Client: The target is a VanZ family protein from Bacillus coahuilensis. What is its binding site like?

Consultant: It is a mostly helical, largely hydrophobic surface with scattered charges. All the structures and outcomes here are computed, not measured.

Client: The target sequence is: MKKMVWTTLPFLYMIAIWLMSSHPADAVVSDRILSGVVKDSLHIVEFALLYALFVMALRAHGHFTGRTNFVVAIVASLYGIVDEFHQSFVPSRSSSIIDVVKDVTGVFILYYFVDRQFFKRTSD

The starting design, a 68-residue minibinder with two helices, is: SKEALAHLRMRAEVQVSAASIAVSETEEEMDDDDEDDQIELGIATFLLSPARSLLSAVEALEEEEESQ

The first trial is Q15M, in helix 1. Binder Gln15 lies against target Val45 and Glu46 and hydrogen-bonds to the backbone of Leu42. What happens?

Consultant: Predicted binding is about the same, so the starting design remains the baseline, the best design so far. Methionine touches all three residues without the hydrogen bond, perhaps compensating through nonpolar contact.

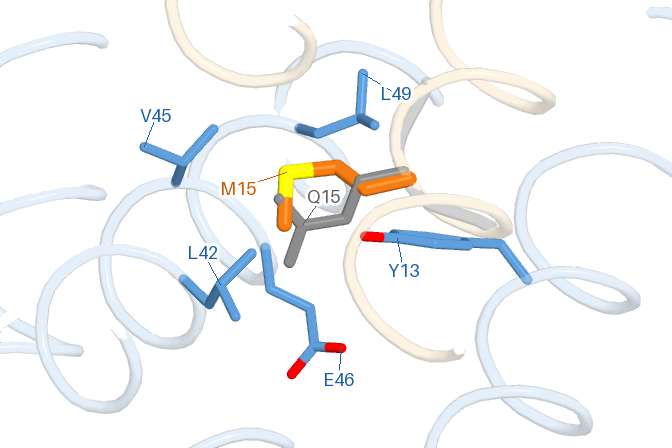
Q15M beside target Leu42, Val45 and Glu46, with the old side chain gray, the new one orange and target residues blue. Dashes in these pictures mark polar contacts in a single prediction; a bond that most other predictions lack is treated as absent in the text.

Client: What about L47R, in helix 2? Binder Leu47 rests on target Ala48, Leu49 and Leu110.

Consultant: The calculation strongly disfavors it. Arginine reaches the same residues, which probably leaves its charge in a hydrophobic patch with no partner.

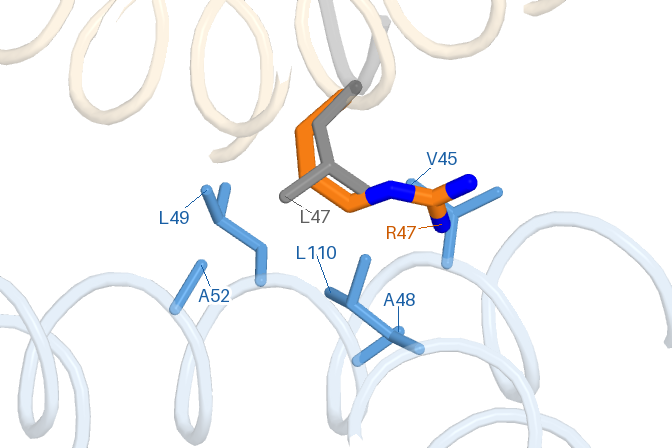
L47R among target Ala48, Leu49 and Leu110.

Client: And L8M, where the binder's helix 1 meets target Lys39 and Leu42?

Consultant: The prediction hardly moves, and the baseline stays. Methionine keeps both contacts and adds target Val38, so either hydrophobic side chain seems to fit.

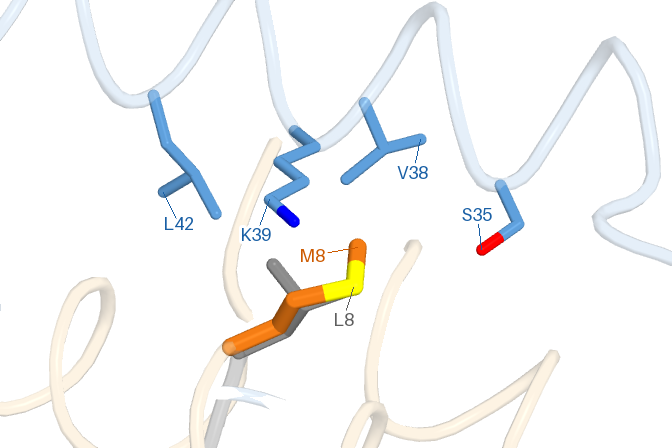
L8M beside target Val38, Lys39 and Leu42.

Client: Next is L8Q/E25R/I43N. Besides Leu8, this replaces binder Glu25, which pairs with target Lys2 and touches Val5 and Trp6, and binder Ile43, which meets target Met56 and Val114.

Consultant: Predicted binding is far weaker. The binder cannot be placed reliably, so its new contacts are unknown. Making two hydrophobic interface residues polar is a plausible cause, but the trial does not separate the substitutions.

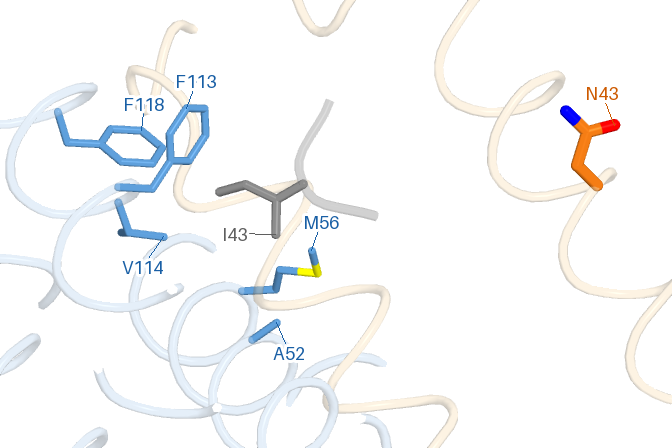
I43N, laid onto the baseline's pose, near target Met56, Phe113 and Val114.

Client: How does R11K/D36W/A44T fare? Binder Arg11 forms salt bridges with target Asp26 and Glu46, binder Asp36 pairs with target Arg121, and binder Ala44 grazes target Met56.

Consultant: It is disfavored by the calculation. Lys11 keeps only the Glu46 bridge, and binder His7 loses its hydrogen bond to Asp26. Trp36 gives up its bridge and lies against target Arg59, Phe64 and Phe118, while Thr44 meets Met56. The added packing may not repay the lost polar interactions.

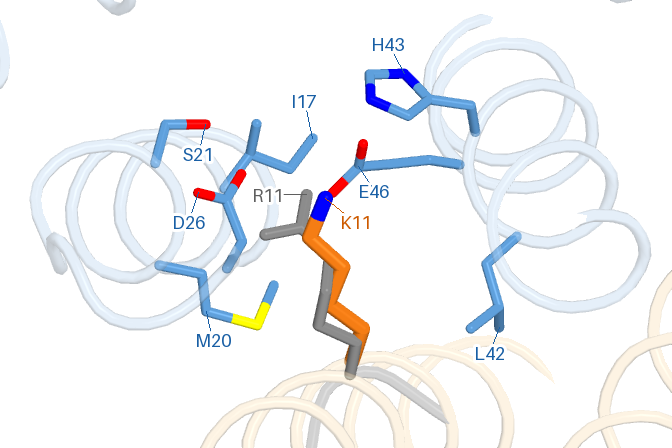
R11K beside target Met20, Asp26 and Glu46.

Client: What does E25R do alone, at the binder glutamate paired with target Lys2?

Consultant: Predicted binding is essentially unchanged, and the starting design stays. Arginine still touches target Val5 and Trp6, but Lys2 loses its bridges to binder positions 25 and 28. Those pairs look dispensable, which points toward L8Q, I43N or the combination as the cause of the earlier large drop.

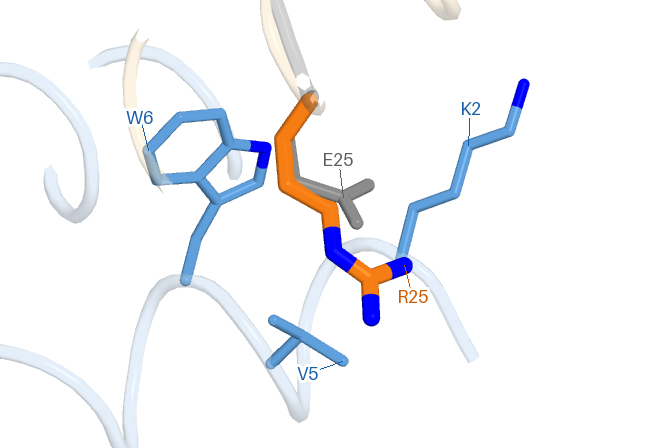
E25R near target Lys2, Val5 and Trp6.

Client: Then comes A18L. Binder Ala18, in helix 1, touches target Tyr13.

Consultant: Predicted binding is stronger, and A18L joins the baseline. Leucine has the same partner, so the likely benefit is a larger nonpolar side chain covering the aromatic ring more fully.

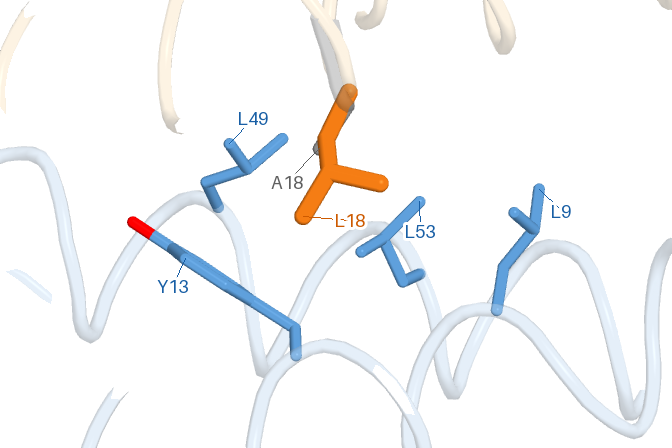
A18L beside target Tyr13, with Leu9, Leu49 and Leu53.

Client: What of H7F/Q15L/I39D? Binder His7 hydrogen-bonds to target Asp26 and the Met20 backbone, binder Gln15 to the target's Leu42 backbone, and binder Ile39 touches target Gln117 and Phe118.

Consultant: The calculation disfavors this set. Phe7 keeps histidine's neighbors and Leu15 meets target Val45, Glu46 and Leu49, but neither makes the hydrogen bonds. Asp39 gains a salt bridge to target Arg121. Since Q15M sheds its hydrogen bond at little cost, H7F is a reasonable suspect, though it is not isolated.

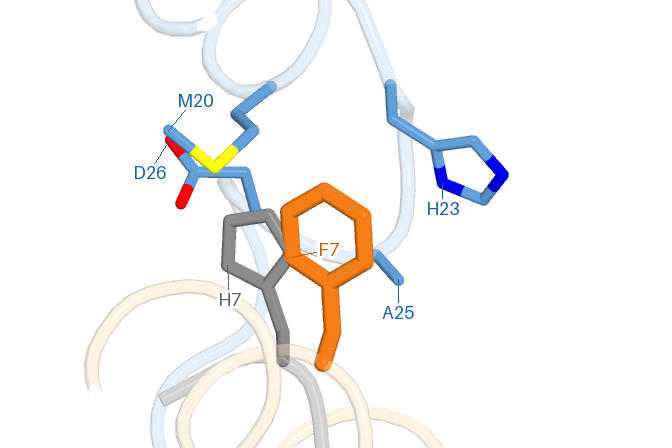
H7F among target Met20, His23, Ala25 and Asp26.

Client: And T26I/E28Y/I39Y? Binder Thr26 only brushes target Trp6, binder Glu28 pairs with target Lys2, and binder Ile39 sits against target Gln117 and Phe118.

Consultant: The prediction is about level, so none is kept. Ile26 settles against target Trp6 and Met56, Tyr39 adds target Arg121, and Tyr28 finds no lasting partner. Gains and losses may cancel, or each may matter little.

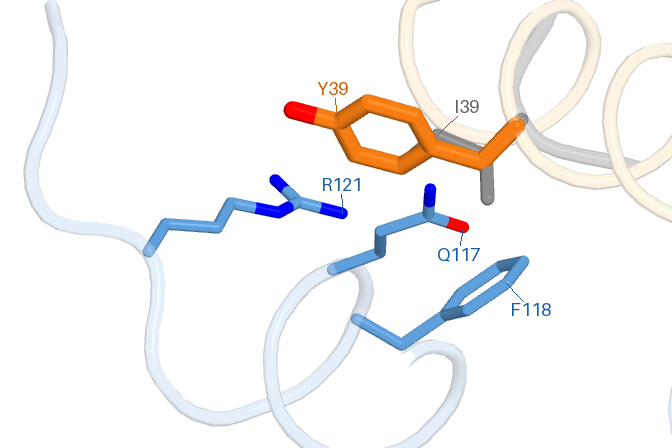
I39Y beside target Gln117, Phe118 and Arg121.

Client: Next is R11L/E25Y/L61V. Binder Arg11 bridges target Asp26 and Glu46 and hydrogen-bonds to Ser21. Binder Glu25 pairs with target Lys2, and binder Leu61 touches target Leu34 and Ser35.

Consultant: Binding is predicted to be weaker. Leu11 lies against Glu46 without balancing its charge, and binder His7 loses hold of Asp26. Tyr25 touches Lys2 without a bridge, while the shorter Val61 scarcely reaches its partners. Losing the arginine network probably matters, although thinner packing at position 61 could contribute.

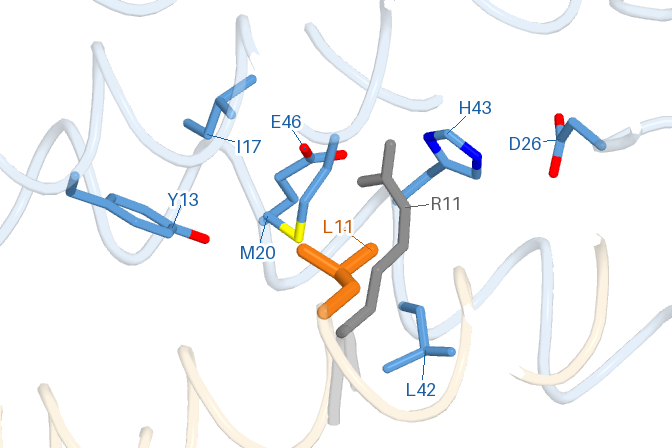
R11L near target Met20, Asp26, Leu42 and Glu46.

Client: How about L8M/T26I/P50A? Binder Leu8 contacts target Lys39 and Leu42, while binder Thr26 and Pro50 just skim target Trp6 and Val45, respectively.

Consultant: The calculation favors it, and all three enter the baseline. Met8 adds target Val38, Ile26 rests on target Trp6 and Met56, and Ala50 still only skims Val45. Binder Leu54 and Ala57 gain contact with target Val45 and Val38, respectively. Removing a proline may help helix 2 settle, but P50A is never tried alone, so the credit belongs to the combination.

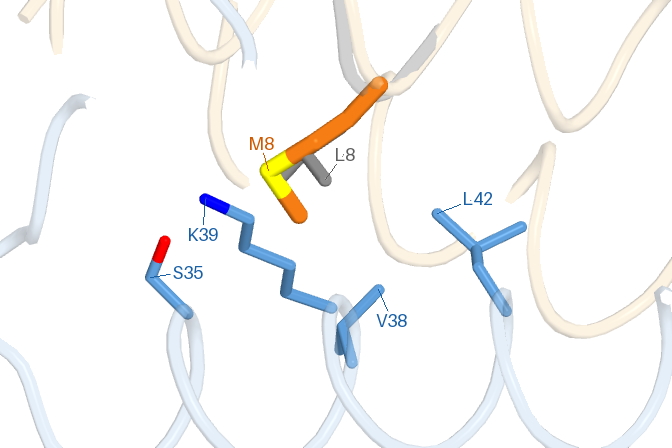
L8M near target Ser35, Val38, Lys39 and Leu42.

Client: What happens with L54K? Binder Leu54, in helix 2, covers target Ser41, Leu42 and Val45.

Consultant: Predicted binding weakens. Lysine keeps Ser41 and Leu42 but loses Val45, and its charge probably suits this mostly nonpolar patch poorly.

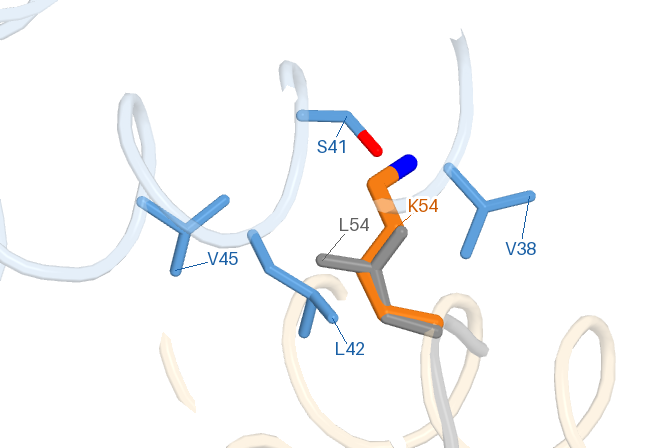
L54K beside target Ser41, Leu42 and Val45.

Client: And S1I/I26F/E40A? Binder Ser1 grazes target Val28, binder Ile26 meets target Trp6 and Met56, and binder Glu40 touches target Met56 and forms a salt bridge with Arg59.

Consultant: This set is heavily disfavored by the calculation. Ile1 remains marginal and Phe26 keeps the same partners, while Ala40 loses the bridge and most of its contact. That makes E40A the likeliest cause, though crowding by phenylalanine cannot be excluded.

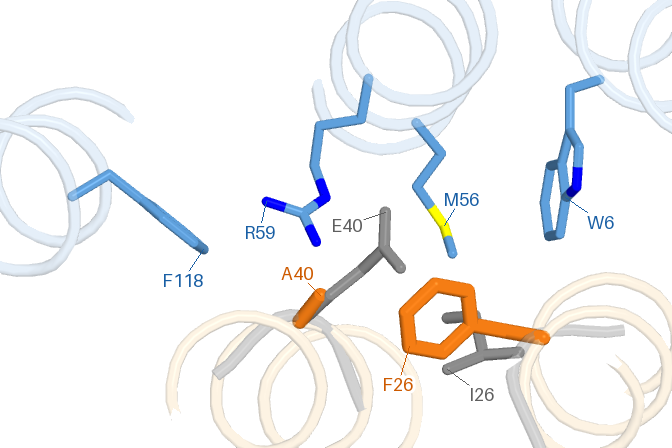
I26F/E40A near target Trp6, Met56, Arg59 and Phe118.

Client: Then there is A4Q/L47I/L61F. Binder Ala4 touches target Val28, binder Leu47 target Leu49, and binder Leu61 target Leu34, Ser35 and Val38.

Consultant: Weaker binding is predicted. All three keep their partners, and Gln4 even adds a hydrogen bond to the Val28 backbone, so the contacts do not explain the result.

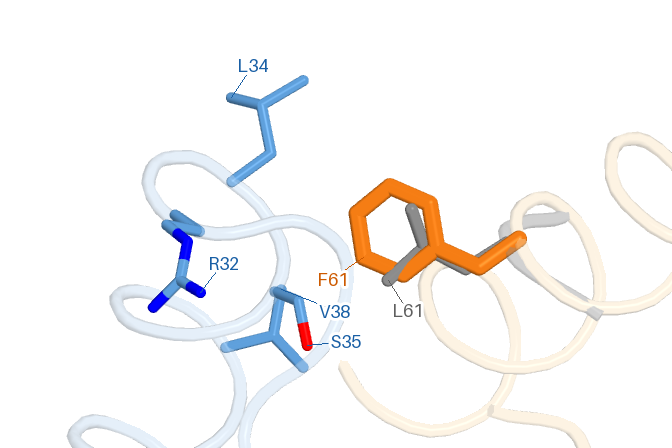
L61F beside target Leu34, Ser35 and Val38.

Client: What about I39N, where the binder's helix 2 meets target Gln117 and Phe118?

Consultant: The calculation shows no clear preference, and the baseline stands. Asparagine keeps both contacts and hydrogen-bonds to the Gln117 backbone, suggesting that this position need not be hydrophobic.

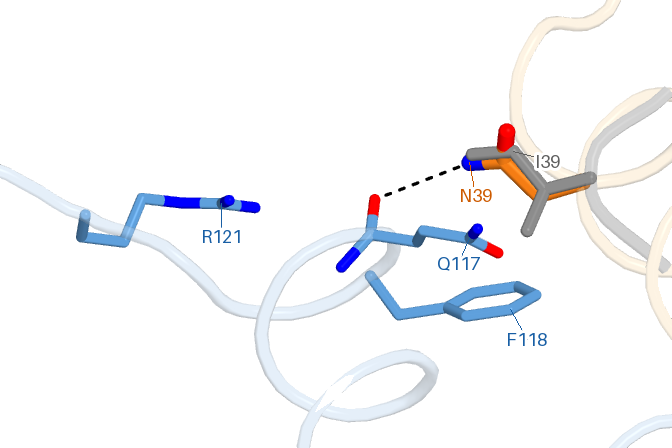
I39N near target Gln117, Phe118 and Arg121.

Client: And Q15M on this baseline? Binder Gln15 now touches target Val45 and Leu49, still hydrogen-bonding to the Leu42 backbone.

Consultant: Predicted binding again stays about level, so glutamine remains. Methionine contacts target Leu42, Val45 and Glu46, apparently an even trade of hydrogen bonding for packing.

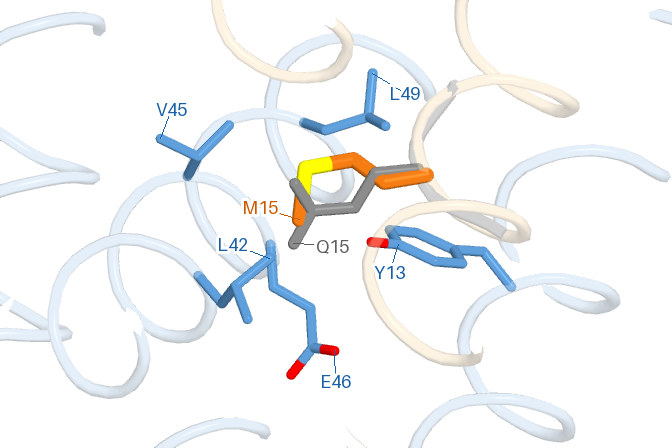
Q15M among target Leu42, Val45, Glu46 and Leu49.

Client: Which design comes out best overall?

Consultant: The one carrying L8M/A18L/T26I/P50A, whose predicted binding is far stronger than the starting design's. Its sequence is: SKEALAHMRMRAEVQVSLASIAVSEIEEEMDDDDEDDQIELGIATFLLSAARSLLSAVEALEEEEESQ

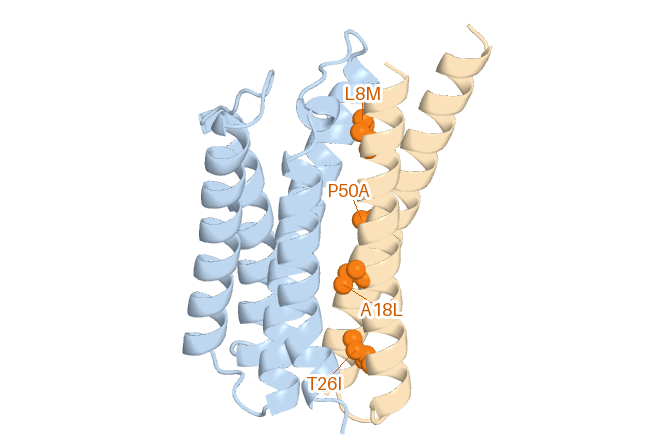
The final complex, with the target pale blue, the binder pale orange and the side chains of L8M/A18L/T26I/P50A as orange spheres.

Client: So what does this target want from a binder?

Consultant: The predictions favor fuller hydrophobic packing along both binder helices. That means Leu18 against target Tyr13 and, as a group, Met8 by target Val38 and Leu42, Ile26 by target Trp6 and Met56, and alanine in place of proline at binder position 50. Binder Leu47 and Leu54 cover nonpolar patches, and a positive charge is disfavored at either.

Combined substitutions suggest, less firmly, keeping binder Ile43 and Leu61 along with the polar anchors. These are binder His7 at target Met20 and Asp26, binder Arg11 between target Asp26 and Glu46, and binder Glu40 at target Arg59. Binder positions 15, 25 and 39 look more forgiving, accepting methionine, arginine and asparagine, respectively. The predictions argue against putting charge into the hydrophobic patches or stripping the anchors of their hydrogen bonds and salt bridges.